Biochemist: The target is a copper-binding protein, or possibly one domain of it: MTPDNAFEPATVTIGVGERVGWINDSEWGHTVTAYEDGIPDEAAFFTTGEYDTERAARDAWPDGDLEVGETYEHTFEVAGEYDYFCVPHEDEMVGTVIVKDE

The starting binder is a nanobody: EVQLVESGGGLVQPGGSLRLSCAASGFTFSDSLMSWVRQAPGKGLEWIGRITPSGTPRYNPSLKSLVTISRDNSKNTLYLQMNSLRAEDTATYYCARIPDEELRGGIYYFFYWGQGTTVTVSS

The two are predicted to dock like this:
Amino acid sequence: MTPDNAFEPATVTIGVGERVGWINDSEWGHTVTAYEDGIPDEAAFFTTGEYDTERAARDAWPDGDLEVGETYEHTFEVAGEYDYFCVPHEDEMVGTVIVKDE
Amino acid sequence: EVQLVESGGGLVQPGGSLRLSCAASGFTFSDSLMSWVRQAPGKGLEWIGRITPSGTPRYNPSLKSLVTISRDNSKNTLYLQMNSLRAEDTATYYCARIPDEELRGGIYYFFYWGQGTTVTVSS
């Protein structure tokens, strides 16, 4: 049993414009996919696989995954809270980025 | 303020070797998981590997034979030794901090704040 279905930490706080990424140090493929209604109105949607909408990202699975040992990066330009999830593991694999002005 | 300053890049011939350094400040380096990533021109970031606070590395399998990551906690410095360099290793190399303790698998955040150091392998 390999319970690698987690974003670590589940919640992180960063500054506006900070470059951050995710690295898949697990044994499974995953996604990092924003909830469109869970991010600031002005913010760009983001997902591994570079789909334009949450629906497209959900429909594409298993395409667009972050493979074991791969990275995905995003620069957060708008302050606010960003809720995101892994498409195939949504029940248990969710996270939040809090982006502070300053 | 957290700072990561990469150095040691340059022009090298295929088959050559190079050691990169990353000077860290503004956080407790000796308690931190650290990583190297790189970005070839026109490409996304590629993970090279990470190293625990105690010095245990783990590498991207595709690069494992090429690289060695080490650290000197007394100097707050992370190192990347690269051998048998190829044209495809031409990239800007960044060190990164993973803000977490050593844990089992999962998806981890990483931060890369430096300007990086550029390695060019002549072709």
């Amino acid at each position: 049993m390999t319970p690698d279905n987690a974003f670590e930490p589940a919640t992180v706080t960063i500054g506006v414009g900070e470059r951050v990424g995710w690295i898949n140090d697990s044994e499974w493929g995953h996604t990092v996919t924003a909830y469109e209604d869970g991010i600031p109105d002005e913010a760009a949607f983001f997902t591994t696989g570079e789909y334009d909408t949450e629906r497209a990202a959900r429909d594409a699975w298993p395409d667009g995954d972050l493979e074991v040992g791969e990275t995905y990066e995003h620069t957060f330009e708008v302050a606010g809270e960003y809720d995101y999830f892994c498409v195939p593991h949504e029940d248990e694999m969710v996270g939040t980025v809090i982006v502070k002005d300053e | 303020e957290v700072q990561l300053v990469e150095s040691g890049g340059g022009l090298v011939q295929p088959g050559g070797s190079l050691r990169l350094s990353c000077a860290a400040s503004g956080f407790t380096f000796s308690d931190s998981l650290m990583s190297w990533v790189r970005q070839a021109p026109g490409k996304g970031l590629e993970w090279i590997g990470r190293i625990t606070p105690s010095g245990t590395p783990r590498y991207n399998p595709s690069l494992k034979s090429l690289v060695t990551i080490s650290r000197d906690n007394s100097k707050n410095t992370l190192y990347l030794q690269m051998n048998s360099l190829r044209a495809e290793d031409t990239a800007t190399y960044y060190c990164a901090r993973i803000p977490d303790e050593e844990l089992r698998g999962g998806i981890y955040y990483f931060f890369y704040w430096g300007q990086g150091t550029t390695v060019t392998v002549s072709s």

Where does it sit?

Structural biologist: Its CDR3 runs along the target's V20 to N24 strand and reaches the loop around A6 and E8. Numbering is sequential along each chain, not by an antibody scheme. All structures and outcomes here are computed predictions, with no laboratory measurement behind them.

Biochemist: Take D100E+F110K. Binder D100 lies near the like-charged target E8, while F110 pairs backbones with target G21 and rests against W22, I23 and T71. Is this a predicted improvement?

Structural biologist: No, a step backward. The mutant has no reliable placement, so its contacts are unknown. The starting design remains the template, our best so far.

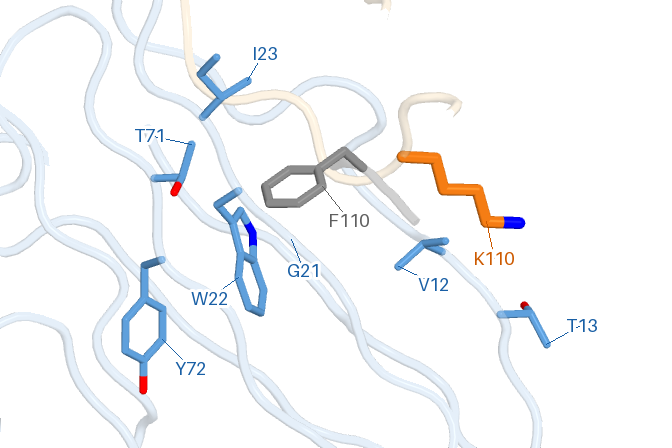
F110K, with the old side chain gray, the new one orange, and target residues including G21, I23 and T71 blue. Throughout, dashed lines are the polar contacts of just the one model drawn; only those that persist from model to model count as bonds in the text.

Biochemist: I98L+F110K pairs that lysine with a change at binder I98, which has no steady contact. Is predicted binding increased, decreased or unchanged?

Structural biologist: Decreased, again without a dependable pose. Suspicion falls on the shared lysine, though neither pair isolates it.

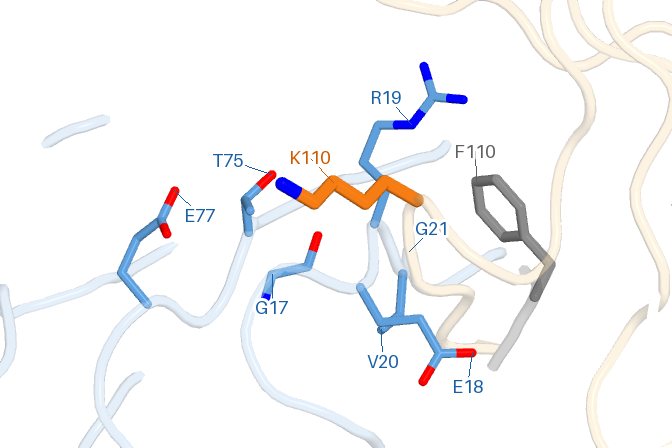
F110K laid onto the template's pose, near target R19, V20 and G21.

Biochemist: In R58K+I107Y, binder R58 starts with a salt bridge to target D25, and I107 nestles among F7, W22, H30 and M93. Weaker or stronger in the prediction?

Structural biologist: Weaker, with no settled pose. Tyrosine may be too bulky for that pocket, but either replacement could be responsible.

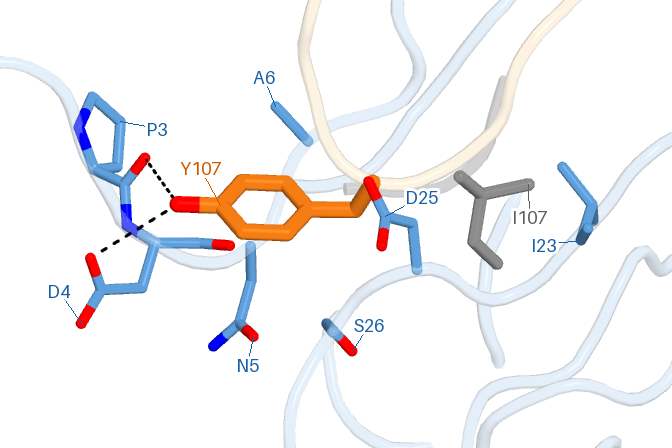
I107Y with target A6, I23 and D25.

Biochemist: If F110K alone removes the ring lying over target G21 and I23, would you expect a stronger or weaker binder?

Structural biologist: Weaker, and its placement is uncertain. A charged, flexible side chain probably suits this largely nonpolar patch poorly.

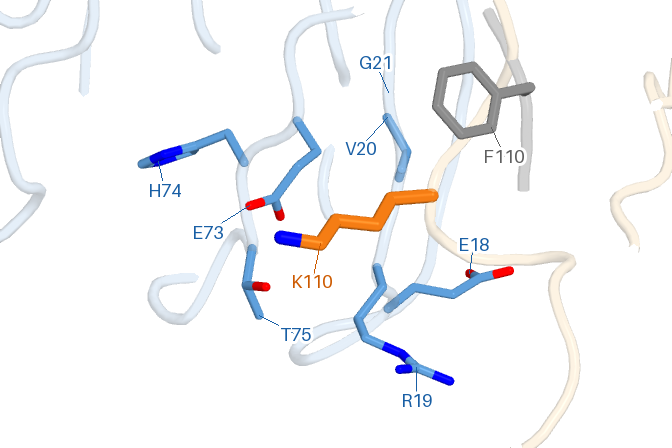
F110K overlaid on the template's pose, near target R19, G21 and E73.

Biochemist: Suppose we swap in P57L+Y109F. Binder P57 has no steady contact; Y109 touches target P9, V12, W22 and V97 and hydrogen-bonds to Y84. A predicted upgrade?

Structural biologist: Yes, a large one, and this becomes the template. F109 keeps the backbone bond to target E8, loses Y84, and settles against V12, I14, V20 and W22. Shedding the hydroxyl may let the ring enter a more hydrophobic spot. L57 makes no steady contact, but this pair cannot apportion credit.

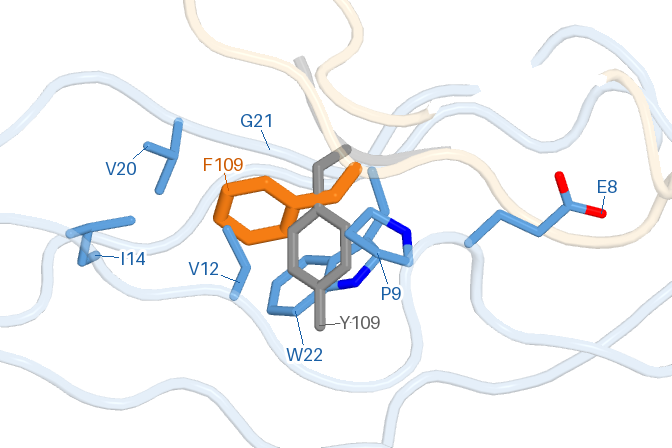
Y109F with target V12, I14, V20 and W22.

Biochemist: L103N+F109Y changes binder L103, which lacks a steady partner, and F109 in that hydrophobic spot. Is it predicted to improve on the template?

Structural biologist: No, it is a big step backward, with no trustworthy pose. The restored hydroxyl is a plausible cause, although L103N confounds it.

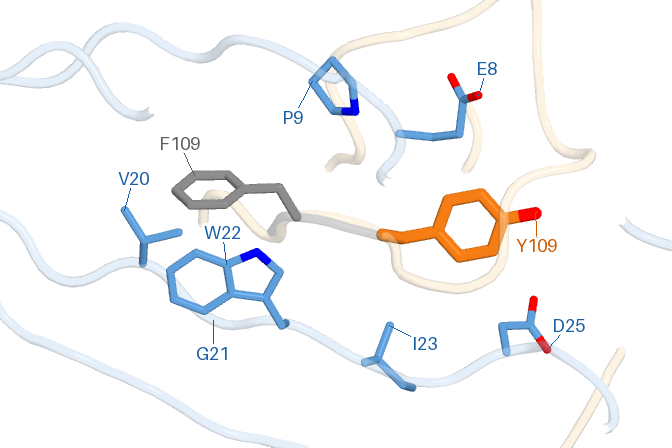
F109Y with target E8, V20 and W22.

Biochemist: R50Q+I107G replaces binder R50, salt-bridged to target D25, and I107, tucked against F7 and W22. How would you classify the effect?

Structural biologist: Predicted binding is greatly decreased, and no clear pose emerges. Losing a charge pair and emptying a pocket could both contribute.

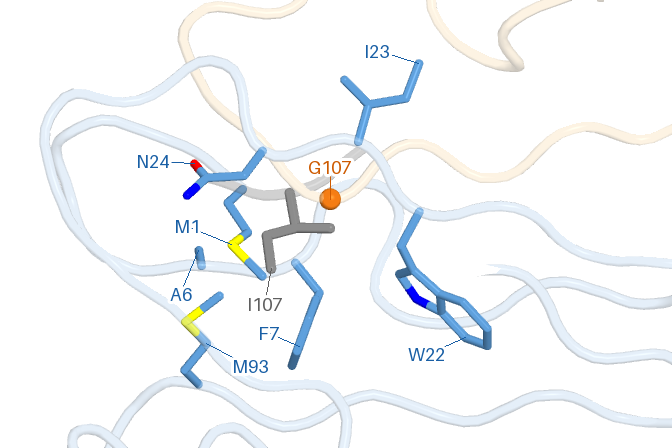
I107G with target F7, W22 and M93.

Biochemist: On this template, binder F110 still covers target G21 to I23. Weaker or stronger with F110K?

Structural biologist: Much weaker in the prediction, with no reliable placement. The gain from P57L+Y109F apparently cannot compensate.

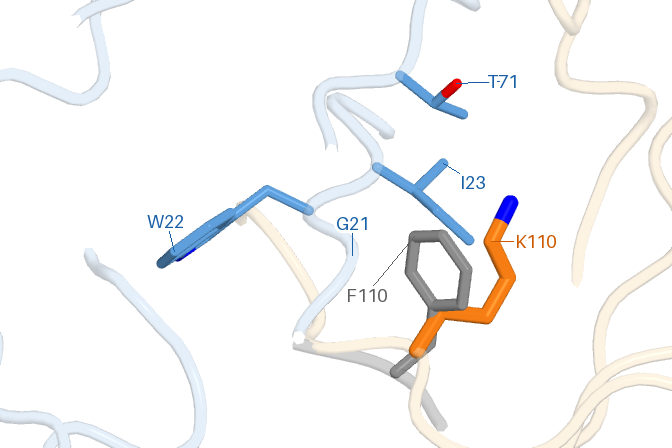
F110K with target G21, W22, I23 and T71.

Biochemist: R104Y+F110M changes that same ring and binder R104, which leans on target E8. Would you expect a stronger or weaker binder?

Structural biologist: Much weaker. Y104 touches target T2. M110 keeps the G21 backbone bond and T71 contact but loses W22 and I23. Hydrophobicity without a broad ring may be insufficient, though R104Y could share the blame.

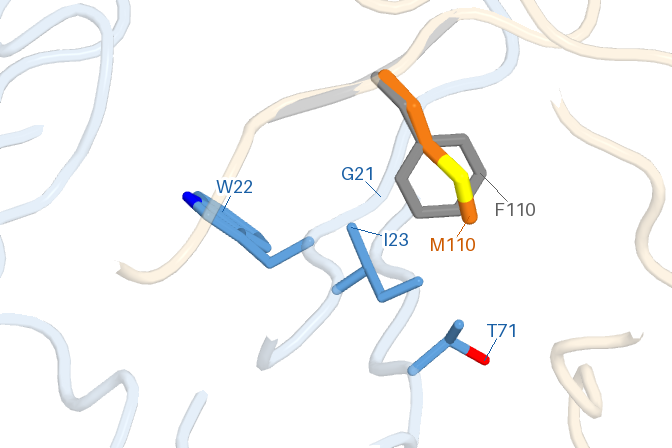
F110M with target G21, W22, I23 and T71.

Biochemist: Suppose I107D+F110K replaces two binder side chains that touch target W22. Would that be an upgrade?

Structural biologist: No, a large predicted downgrade, with the pose unresolved. Both put charges on mostly nonpolar surfaces, where giving up water is probably costly.

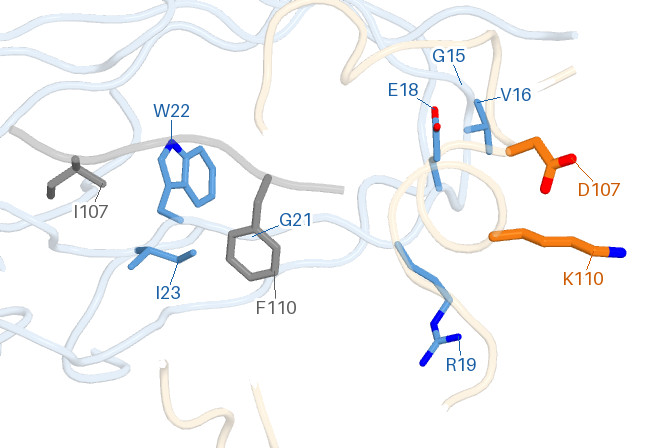
I107D+F110K laid onto the template's pose, near target G21, W22 and I23.

Biochemist: Binder I98 grazes target I23, and R104 rests on E8. Is I98M+R104F a predicted improvement?

Structural biologist: No, roughly equal, so the template stays. M98 sits against I23 and F104 against E8, while binder Y94 loses a hydrogen bond to target R19. Arginine's charge seems dispensable here.

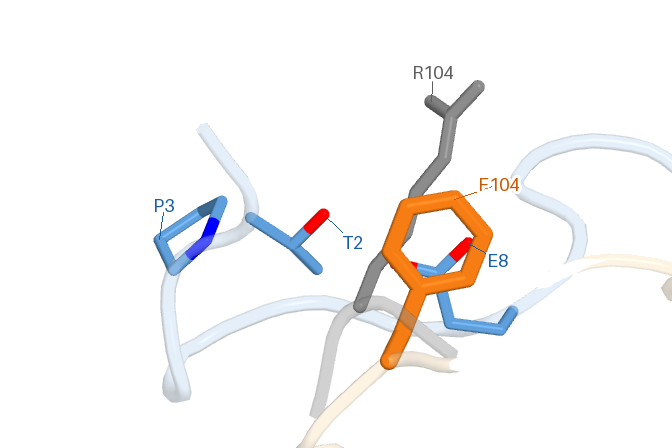
R104F with target T2, P3 and E8.

Biochemist: Classify F109Y alone, at the binder ring surrounded by target V12, I14, V20 and W22.

Structural biologist: Predicted binding is sharply decreased, without a dependable pose. L57 is still present, so the earlier gain depends on phenylalanine. That hydrophobic cluster probably accommodates a hydroxyl poorly.

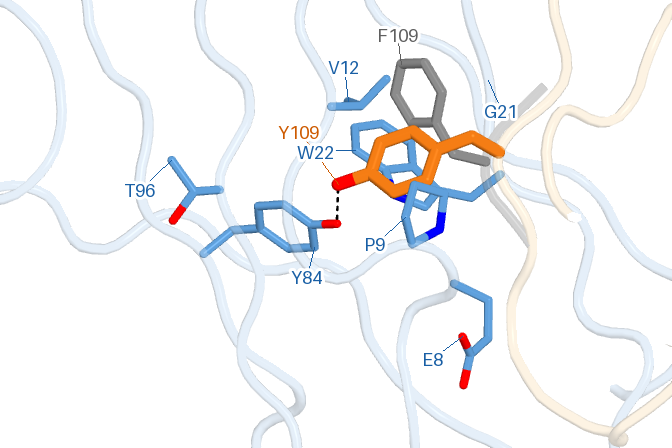
F109Y with target V12, W22 and Y84.

Biochemist: Binder G105 only brushes target P3 and D4. Weaker or stronger with G105Q?

Structural biologist: Neither, by prediction, and it is not kept. Q105 reaches target S26 and E27, and binder R104 gains a salt bridge to D4, but R58 loses its bond to the S26 backbone. These changes may cancel.

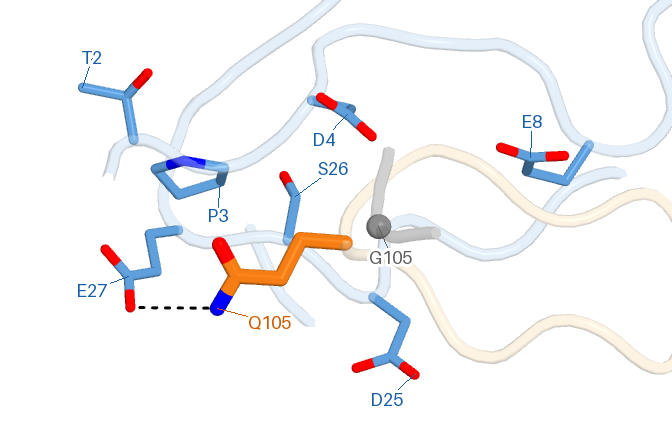
G105Q with target D4, S26 and E27.

Biochemist: Binder Y112 pairs backbones with target R19, lies against R19 and V20, and hydrogen-bonds to E73. Would you call Y112H stronger or weaker?

Structural biologist: Much weaker, as modelled. H112 holds no steady contact, and neighbouring W113 loses target E18. The smaller, more polar ring seems unable to anchor this end of the loop.

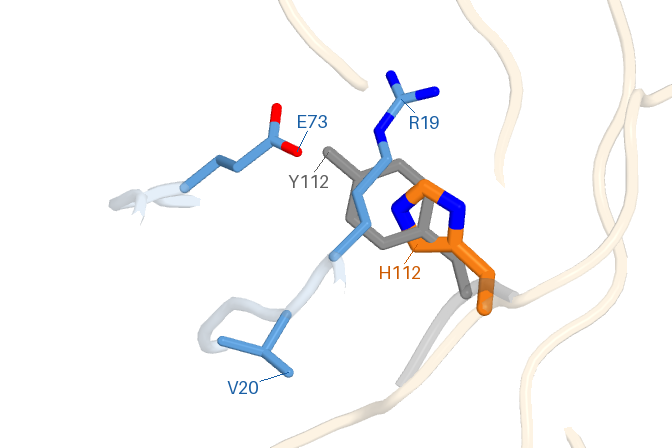
Y112H with target R19, V20 and E73.

Biochemist: Suppose F110S replaces the binder ring spanning target G21, I23 and T71. An upgrade?

Structural biologist: No, a steep predicted downgrade, with no settled placement. Serine is probably too small and polar to cover the surface that glycine leaves open.

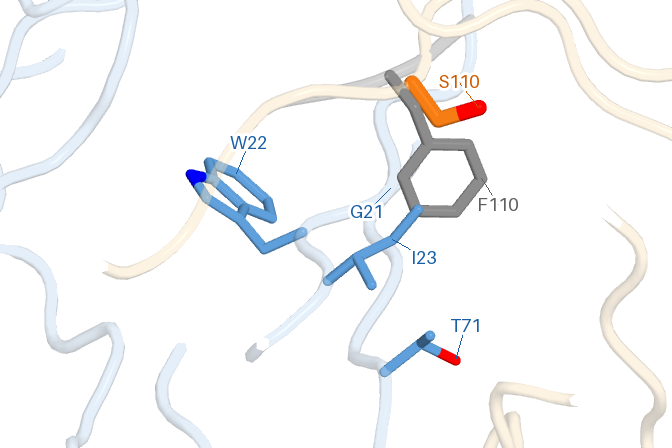
F110S with target G21, W22, I23 and T71.

Biochemist: Binder G106 makes a backbone hydrogen bond with target D25. Is G106S predicted to improve on the template?

Structural biologist: Yes, and it becomes the template. S106 keeps that bond, adds backbone bonds with target D4 and A6, and touches H30, while its hydroxyl bonds to the D4 backbone. Binder R104 also pairs backbones with D4. A small polar side chain seems to tie the two loops together.

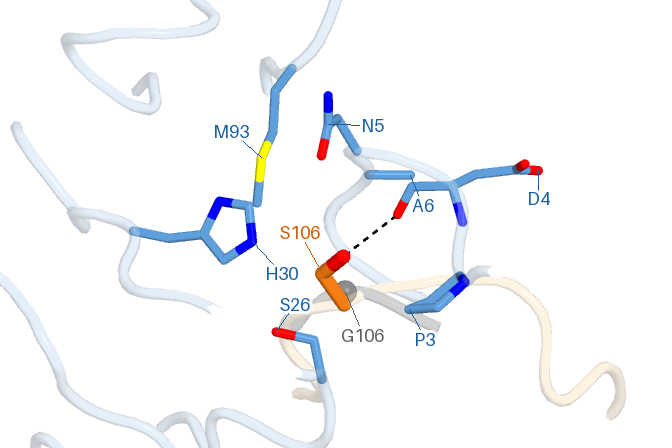
G106S with target D4, A6 and H30.

Biochemist: With S106 in place, binder F110 still lies across target G21 to I23. How do you classify F110S now?

Structural biologist: Predicted binding is greatly decreased, and the pose is again uncertain. The added hydrogen bonds apparently cannot substitute for the ring.

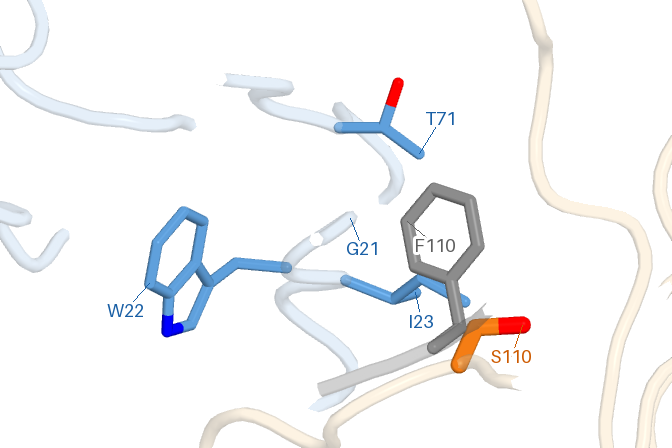
F110S beside target G21, W22, I23 and T71.

Biochemist: S106I replaces the binder serine bonded to target D4. Weaker or stronger?

Structural biologist: Weaker in the prediction. I106 touches target P3, N5, S26, H30 and M93 and keeps the backbone bonds to A6 and D25, but loses those to D4. The extra packing seems worth less than the lost hydrogen bonding.

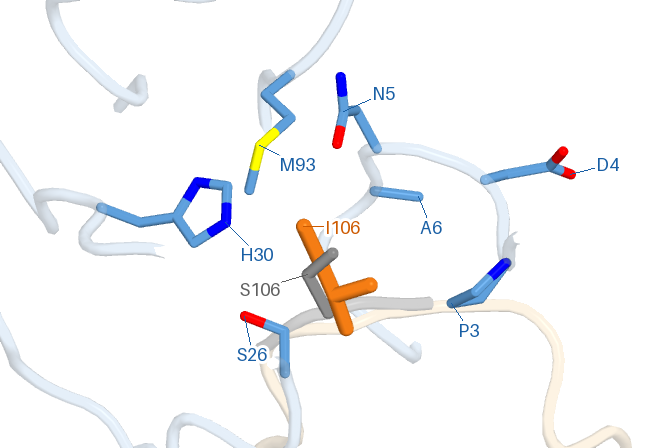
S106I with target P3, D4, H30 and M93.

Biochemist: Binder P99 rests on target P9, while Y108 lies against E8 and D25 and pairs backbones with I23. Would you expect P99I+Y108V to be stronger or weaker?

Structural biologist: Weaker. I99 still touches P9 and V108 keeps the backbone bond, but its packing against E8 and D25 is gone, and binder W47 also loses D25. The missing ring is a likely cause, though removing proline could loosen the loop.

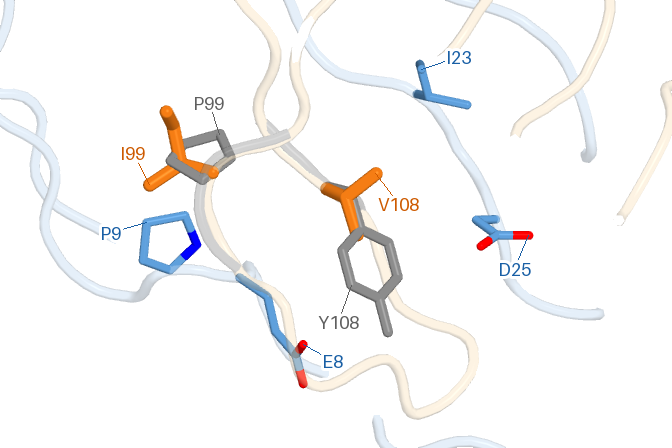
P99I+Y108V with target E8, P9, I23 and D25.

Biochemist: Which design comes out best overall?

Structural biologist: The one carrying P57L+G106S+Y109F, which is predicted to bind far better than the start and has a confidently modelled interface: EVQLVESGGGLVQPGGSLRLSCAASGFTFSDSLMSWVRQAPGKGLEWIGRITPSGTLRYNPSLKSLVTISRDNSKNTLYLQMNSLRAEDTATYYCARIPDEELRGSIYFFFYWGQGTTVTVSS

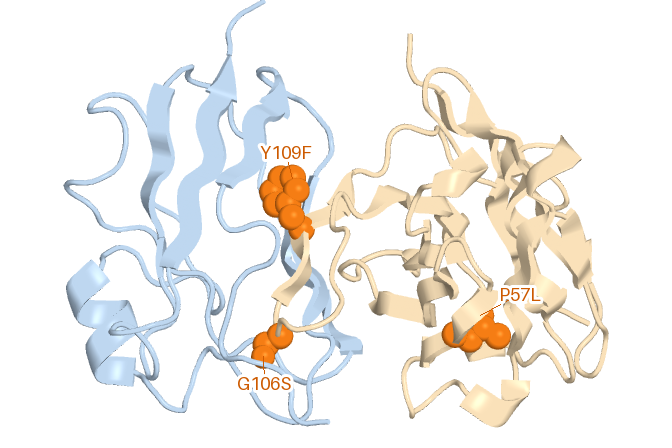
The whole complex, with the target pale blue, the binder pale orange and the side chains of P57L+G106S+Y109F as orange spheres.

Biochemist: So what does this target want from a binder?

Structural biologist: The predictions favor a CDR3 that pairs its backbone with target R19, G21 and I23 on one side and D4, A6 and E8 on the other. They favor phenylalanine at binder position 109 for the cluster of target V12, I14, V20 and W22, phenylalanine at 110 to cover G21 and I23, tyrosine at 112 against R19, and serine at 106 to bond with D4.

Binder I107 in its pocket, the Y108 ring, and R50 and R58 beside target D25 also look worth keeping, though that evidence comes only from paired replacements. Positions 98, 104 and 105 appear more tolerant. The predictions argue against lysine or serine at 110, a ring hydroxyl at 109, histidine at 112 and a bulky hydrophobic residue such as isoleucine at 106.